# Recognition of a bacterial HicB-like antitoxin by an antibody Fv

An arginine on a β-strand marked the binding site of the target, a bacterial protein containing a HicB-like antitoxin domain. The binder was an antibody Fv with a heavy chain (HC) and a light chain (LC). Every structure and binding outcome described here was predicted, and none was measured.

Target sequence: MLKNLDRVKVVLKNGEDGYILAECPSIPGCRSQGKTRAEAITNIREAAELCLDVRRGEGWPLFEEPHTPIDPRADVIELEL

Starting design: VH: QVQLQESGPGLVKPSETLSLTCTVSGFSLRSIEVHWVRQAPGKGLEWLGVIHVGKFATYNTPFTSRLTISVDTSKNQFSLKLSSVTAADTAVYYCARDEGPSIAHWGQGTLVTVSS VL: EIVLTQSPDFQSVTPKEKVTITCRASQSISSLLHWYQQKPDQSPKLLIKHTKYLDSGIPSRFSGSGSGTDFTLTINSLEAEDAATYYCQQAEWFVETFGQGTKLEIK

A model of the two together, with the target as the first chain:
């Protein structure tokens, strides 16, 4: 299977009640959470894949310039999609 | 086409729990987000929360202690429970389905009156 | 919390005129801002998604634009059936919000 490896940044932060919040700044509305860091990462990957499928179906740009710069000290990871 | 139908009692007594069910039918249940929105008589729309089927729910801040949104995927039924209701909770309640980042399909709404 | 403030709250308009409704966000948001139309005793109806994309079946006289904190819904030749209340909605953050609404009536 030929696959373009898209790498997206994910910002992770502590939420209320011990949840880990996750979002993709380059994909508006792409956000999720989990009880653990690993769960939040699994969930945000699924959310990102769904968001991109919608954008492809609509013919929208797949990625947008983040409206706020990512804090260089934030908990940031990269995901391959 | 996708259809949503709210159901539940139209009258609830103060201090009790408001319970509503939303049944979703139609093609393409790939969208897994169902929102609840309410509208008090003569007022604007108020977002209550959303459930990501099989994952988690997110609630509007004033409701985090009173509101539970859940799903029974075997029946395509979504539920809303709002505890300790007062007259301020009198409103038309909508369930609505998200298709990507927008709420495209709305139920007809059901009026819930909180009164003694 | 992101507050959306619409202007005007109310406008009485003449058919065939151009109408502009604004939605201002309390802080910068993404293009994930939507517009809904609600007629009396009806459910809201999605008009414009993602700032500028018309939902299926929506007449081309409706358009949307904006970025950052300032967003606009435009009706380029008002028709009588456009009398309704219009709401903007942001879906950028985990807690979503609606604007307070703009009611349009026909003169």
């Amino acid at each position: 299977m030929l696959k373009n490896l898209d790498r997206v940044k994910v910002v992770l932060k502590n939420g209320e009640d011990g949840y880990i919040l996750a979002e993709c700044p380059s994909i508006p509305g792409c956000r999720s959470q989990g009880k653990t860091r690993a769960e939040a990462i699994t969930n945000i990957r699924e959310a990102a894949e769904l968001c991109l499928d919608v954008r492809r179906g609509e013919g929208w740009p797949l990625f947008e310039e983040p409206h706020t710069p990512i804090d260089p000290r934030a908990d940031v990871i990269e995901l391959e999609l | 086409q996708v259809q949503l139908q709210e159901s539940g009692p139209g009258l609830v007594k103060p201090s009790e729990t408001l319970s509503l069910t939303c049944t979703v039918s139609g093609f393409s249940l790939r969208s897994i987000e169902v929102h609840w929105v309410r509208q008090a008589p003569g007022k604007g729309l108020e977002w209550l929360g959303v459930i990501h089927v099989g994952k988690f729910a997110t609630y509007n801040t004033p409701f985090t202690s009173r509101l539970t949104i859940s799903v029974d995927t075997s029946k395509n039924q979504f539920s809303l429970k709002l505890s300790s209701v007062t007259a301020a909770d009198t409103a038309v309640y909508y369930c609505a389905r998200d298709e990507g980042p927008s709420i495209a399909h709305w139920g007809q709404g059901t009026l819930v009156t909180v009164s003694s | 919390e992101i507050v959306l403030t619409q202007s005007p709250d109310f406008q009485s308009v003449t058919p065939k005129e151009k109408v502009t409704i604004t939605c201002r966000a309390s802080q910068s948001i993404s293009s994930l801002l939507h517009w809904y139309q609600q007629k009396p005793d009806q459910s809201p109806k999605l008009l414009i998604k993602h700032t500028k994309y018309l939902d299926s079946g929506i007449p081309s006289r409706f358009s949307g634009s904006g970025s950052g904190t300032d967003f606009t819904l435009t009706i380029n030749s008002l028709e009588a059936e456009d009398a309704a209340t219009y709401y903007c909605q942001q879906a950028e953050w985990f807690v979503e919000t609606f604007g307070q609404g703009t009611k349009l009536e026909i003169k």

Numbering runs sequentially along each chain, not by an antibody scheme. Binder residues carry HC or LC, and residues without a prefix belong to the target.

In the starting model the arginine, R31, formed a salt bridge with LC E96, lay against LC F94 and hydrogen-bonded to the backbone of LC A91 and LC W93. Elsewhere, LC K49, LC H50 and LC Y53 gathered around W60, LC S30 and LC L32 covered P28, and HC K55 paired with E46. Each step was made on, and compared with, the best design so far, called the reference.

1. One would expect the HC H52F variant to bind more tightly than the starting design. The histidine, in CDR-H2, had no lasting contact with the target, and the phenylalanine only grazed R31 and Q33. The benefit may have been indirect: HC E33 gained a salt bridge to R31, while HC F56 left S32 and reached Y19 and G34. This variant became the reference.

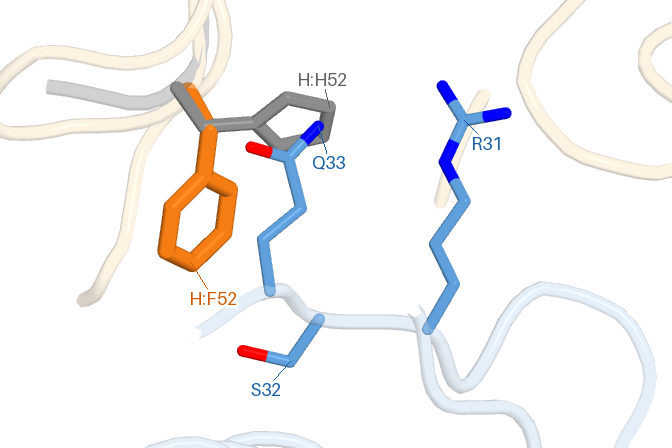
HC H52F near R31, S32 and Q33, with the old binder laid onto the new pose, the old side chain gray, the new one orange and target residues blue. Throughout, dashed lines are the polar contacts of just the one model drawn; the text follows the consensus of the predictions, so the two can differ.

2. With HC E33K, the binder was predicted to grip about as tightly as the reference. Reversing this CDR-H1 charge removed the salt bridge to R31, and the lysine found no stable partner. The pose shifted, returning HC F56 to S32 at the expense of Y19, G34 and K35. The bridge thus appeared dispensable, but the edit was not kept.

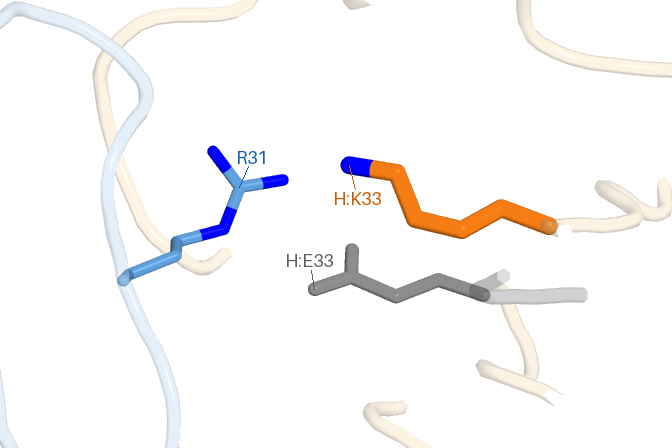
HC E33K beside R31.

3. The short version for HC F56G/G100I: likely better binding. In CDR-H2, a ring that had rested on Y19, Q33, G34 and K35 gave way to a glycine that just brushed Y19 and Q33, and HC K55 gained a backbone hydrogen bond to Q33. In CDR-H3, isoleucine reached lightly to the helical residues L50, C51 and V54, where glycine had held nothing, and HC P101 moved from G29 to W60. Neither edit could be credited alone, and both were carried forward.

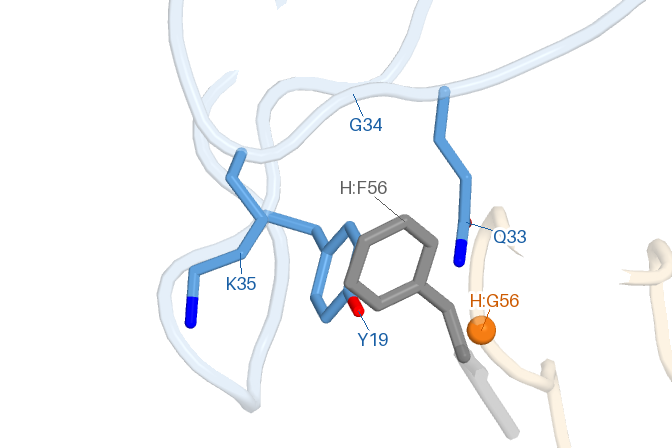
HC F56G with Y19, Q33, G34 and K35.

4. The HC I100V variant was expected to bind just as tightly as the reference. Valine settled against L50 and C51, whereas isoleucine had skimmed these and V54. This nonpolar patch of helix seemed to accept either branched side chain, and isoleucine stayed.

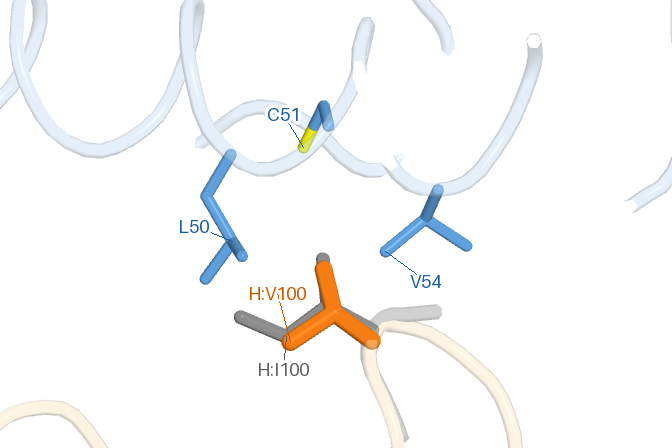
HC I100V with L50, C51 and V54.

5. Once HC K55G/LC S30D was made, the modelled grip was looser than that of the reference. The lysine had paired with E46, lain along Q33 and N43 and made a backbone hydrogen bond to Q33; glycine merely grazed Y19. In CDR-L1, aspartate traded the serine's contact with P28 for P66 and H67, hydrogen-bonding to the H67 backbone. This step alone could not divide the blame, and both edits were dropped.

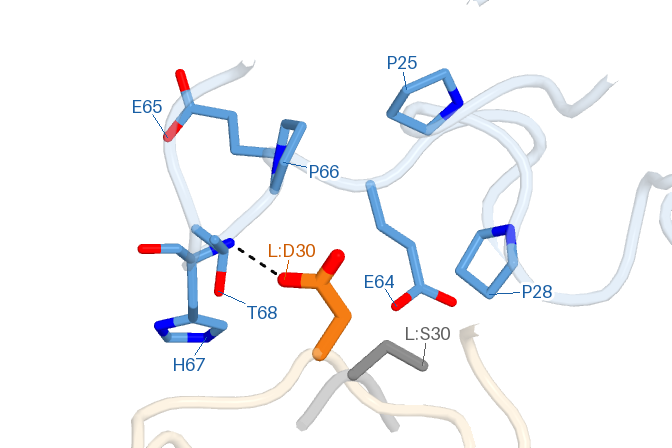
LC S30D with P28, E64, P66 and H67.

6. For HC F52Y/LC L32F, the verdict was likely far worse binding. In the reference, HC F52 lay against R31 and LC L32 against P28. The variant could not be placed reliably on the target, so no contacts were available to show whether the added hydroxyl, the bulkier CDR-L1 residue or both were responsible. The reference stood.

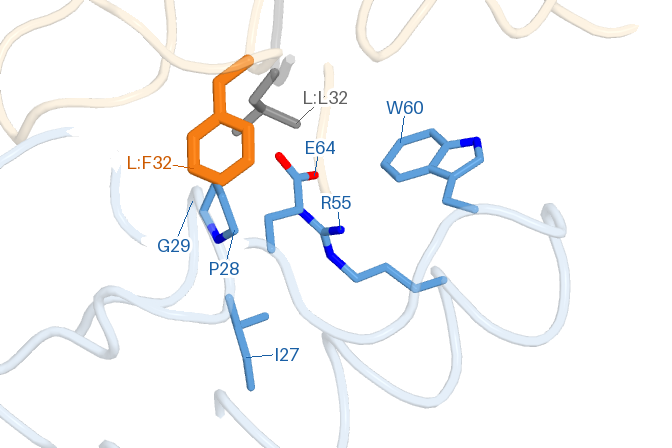
LC L32F near P28, G29 and W60, with the variant laid onto the earlier design's pose.

7. One would expect LC S30R to bind more weakly than the reference. Arginine kept the serine's contact with P28, added E64 and H67, and hydrogen-bonded to the backbone of P25, E64 and E65. However, HC E33 and HC F52 lost their hold on R31, and LC H50 switched its hydrogen bond from E64 to R55. The local gains may have come at the cost of fit elsewhere, and serine was retained.

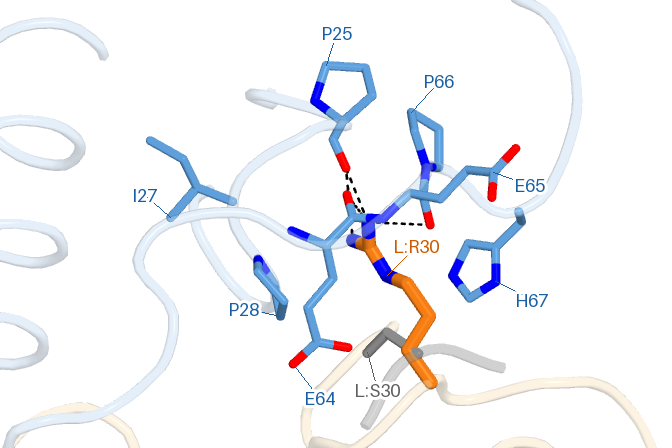
LC S30R with P25, P28, E64, E65 and H67.

8. With HC V50M in place, the predicted grip about matched that of the reference. The longer CDR-H2 side chain lay against R31, which valine had scarcely reached, and HC F52 gained contact with S32. There seemed to be room for a flexible, uncharged residue but no clear reward, so valine stayed.

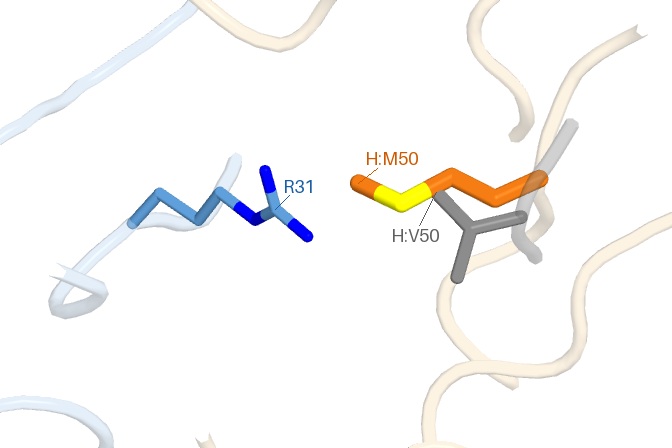
HC V50M beside R31.

9. In short, HC R30F/LC S30R meant likely worse binding. In CDR-H1, a faint contact with E46 disappeared and the phenylalanine found no replacement. The new LC arginine made the same backbone hydrogen bonds as in step 7, and HC E33 and HC F52 again let go of R31; LC L32 also left P28. The resemblance suggested that the LC edit could account for the decline. Neither edit was kept.

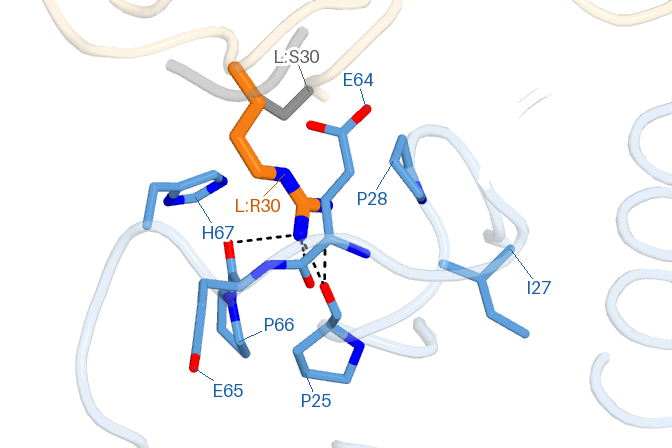
LC S30R among P25, P28, E64, E65 and H67.

10. The LC L32D variant was expected to bind more weakly than the reference. Leucine had covered P28, whereas aspartate hardly met P28 or G29. The LC K49 salt bridge to E58 and the LC W93 backbone bond to R31 were lost, although HC D98 gained a bridge to R31. A carboxylate was probably a poor partner for the nonpolar proline ring, and leucine remained.

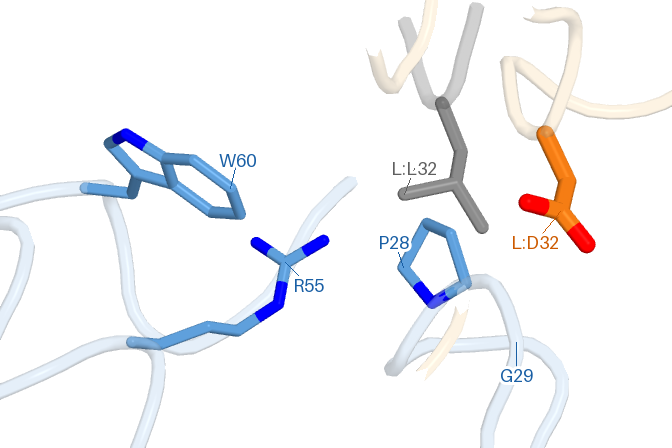
LC L32D with P28, G29, R55 and W60.

11. Once LC S30L was made, the computed grip was far looser than that of the reference. Leucine touched P28, as serine had, and extended to P66 and H67, so the contacts did not explain so large a loss. Every larger residue tried here had appeared in a poorer design, which suggested a preference for a small one. Serine stayed.

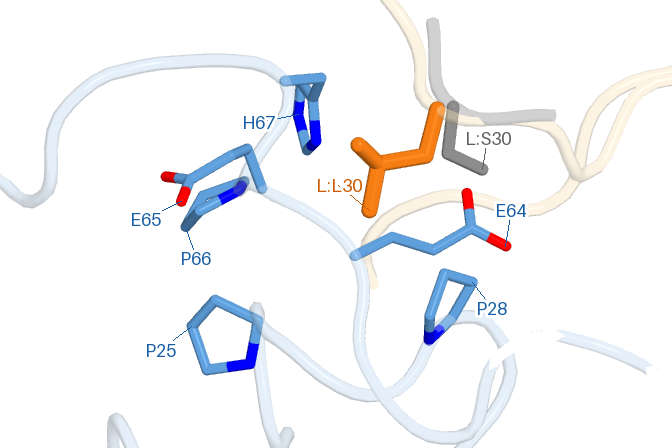
LC S30L with P28, P66 and H67.

12. The short version for HC P101G: likely better binding. Proline had leaned on W60, and glycine only brushed G29. Around it, HC D98 formed a salt bridge with R31, HC I100 settled on V54 and HC F52 reached S32, while the LC lost some contact with P28, E58 and E64. Removing the rigid ring may have let CDR-H3 seat its other residues better. This variant became the reference.

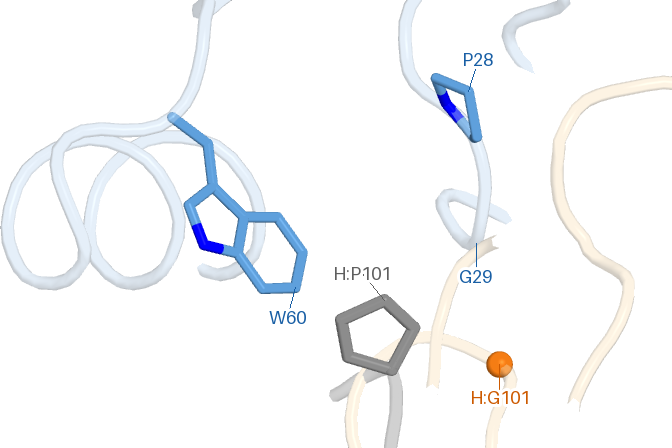
HC P101G with P28, G29 and W60.

13. One would expect LC W93G to bind more weakly than this reference. The CDR-L3 tryptophan had spread across the strand residues V11, K13, L21 and E23. Glycine preserved the backbone hydrogen bond to R31 but none of that packing, and the HC D98 salt bridge also lapsed. The broad indole ring appeared to matter, and it was retained.

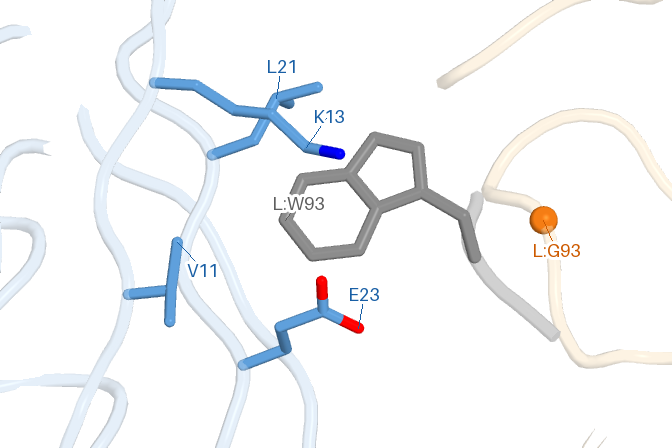
LC W93G with V11, K13, L21 and E23.

14. With LC W93I, the binder was predicted to grip more loosely than the reference. Isoleucine lost both the strand packing and the backbone bond, leaving a glancing contact with R31, and LC F94 exchanged S32 for E23. Hydrophobicity alone apparently could not replace the reach and flat face of tryptophan, and the edit was set aside.

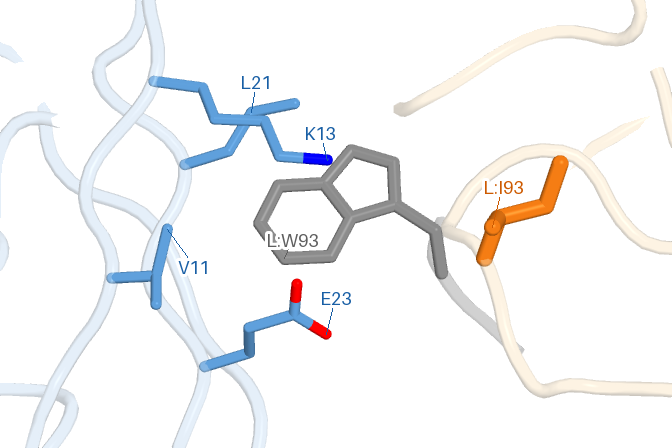
LC W93I with V11, K13, L21 and E23.

15. For HC V50D, the verdict was likely far worse binding. Valine had no persistent target contact in this reference, while aspartate formed a salt bridge with R31, and LC W93 slipped off L21. Since HC D98 and LC E96 already served R31, another carboxylate may have crowded like charges or cost too much to strip of water. Uncharged methionine, tolerated earlier, would have posed neither problem. Valine stayed.

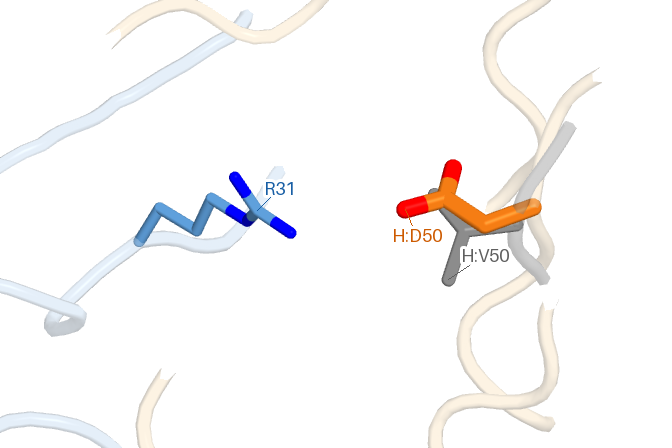
HC V50D beside R31.

16. The HC K55G variant was expected to bind just as tightly as the reference. The lysine's contacts with Q33, N43 and E46 gave way to a light touch on Y19, and a new backbone hydrogen bond from HC G54 to Y19 may have compensated. This pointed to LC S30D as the likelier liability in step 5, although the reference had changed in between. Lysine was kept.

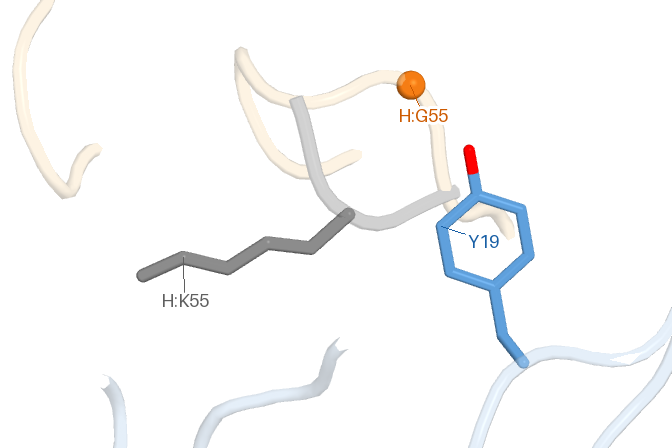
HC K55G near Y19, with the old binder laid onto the new pose.

The best design overall was that of step 12, carrying HC H52F/F56G/G100I/P101G and an unchanged LC. It was predicted to bind far better than the starting design, and its interface was modelled with confidence.

Final design: VH: QVQLQESGPGLVKPSETLSLTCTVSGFSLRSIEVHWVRQAPGKGLEWLGVIFVGKGATYNTPFTSRLTISVDTSKNQFSLKLSSVTAADTAVYYCARDEIGSIAHWGQGTLVTVSS VL: EIVLTQSPDFQSVTPKEKVTITCRASQSISSLLHWYQQKPDQSPKLLIKHTKYLDSGIPSRFSGSGSGTDFTLTINSLEAEDAATYYCQQAEWFVETFGQGTKLEIK

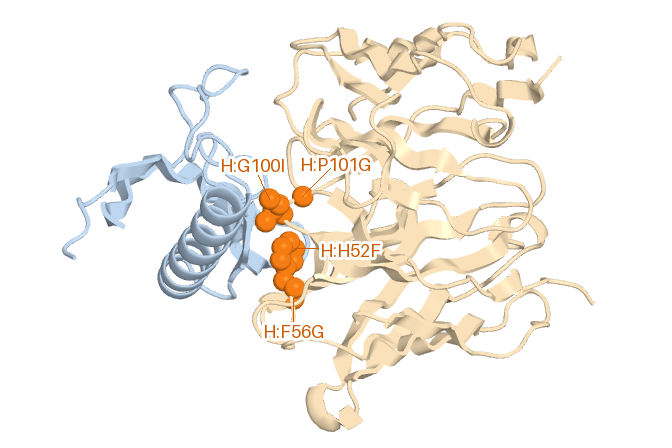
The whole final complex, with the target pale blue, the binder pale orange and the side chains that differ from the start as orange spheres.

The predictions favored a binder that enclosed R31 with the aromatic rings of HC F52 and LC F94 and the carboxylates of HC D98 and LC E96. They favored the broad ring of LC W93 over the neighboring strands, and nonpolar LC L32 against P28 with small LC S30 nearby. W60 was covered by LC K49, LC H50 and LC Y53, which were never varied. The HC did best with glycine at position 101 and with the jointly introduced HC G56 and HC I100, where valine served about as well as isoleucine. The salt bridges from HC E33 and HC K55 each appeared optional.

The predictions disfavored larger residues at LC 30, an acid at LC 32 or HC 50, smaller residues at LC 93, and the combination HC F52Y/LC L32F. An added salt bridge or hydrogen bond was no assurance of tighter predicted binding, and each improvement came with side chains that touched the target only lightly while their neighbors found new contacts.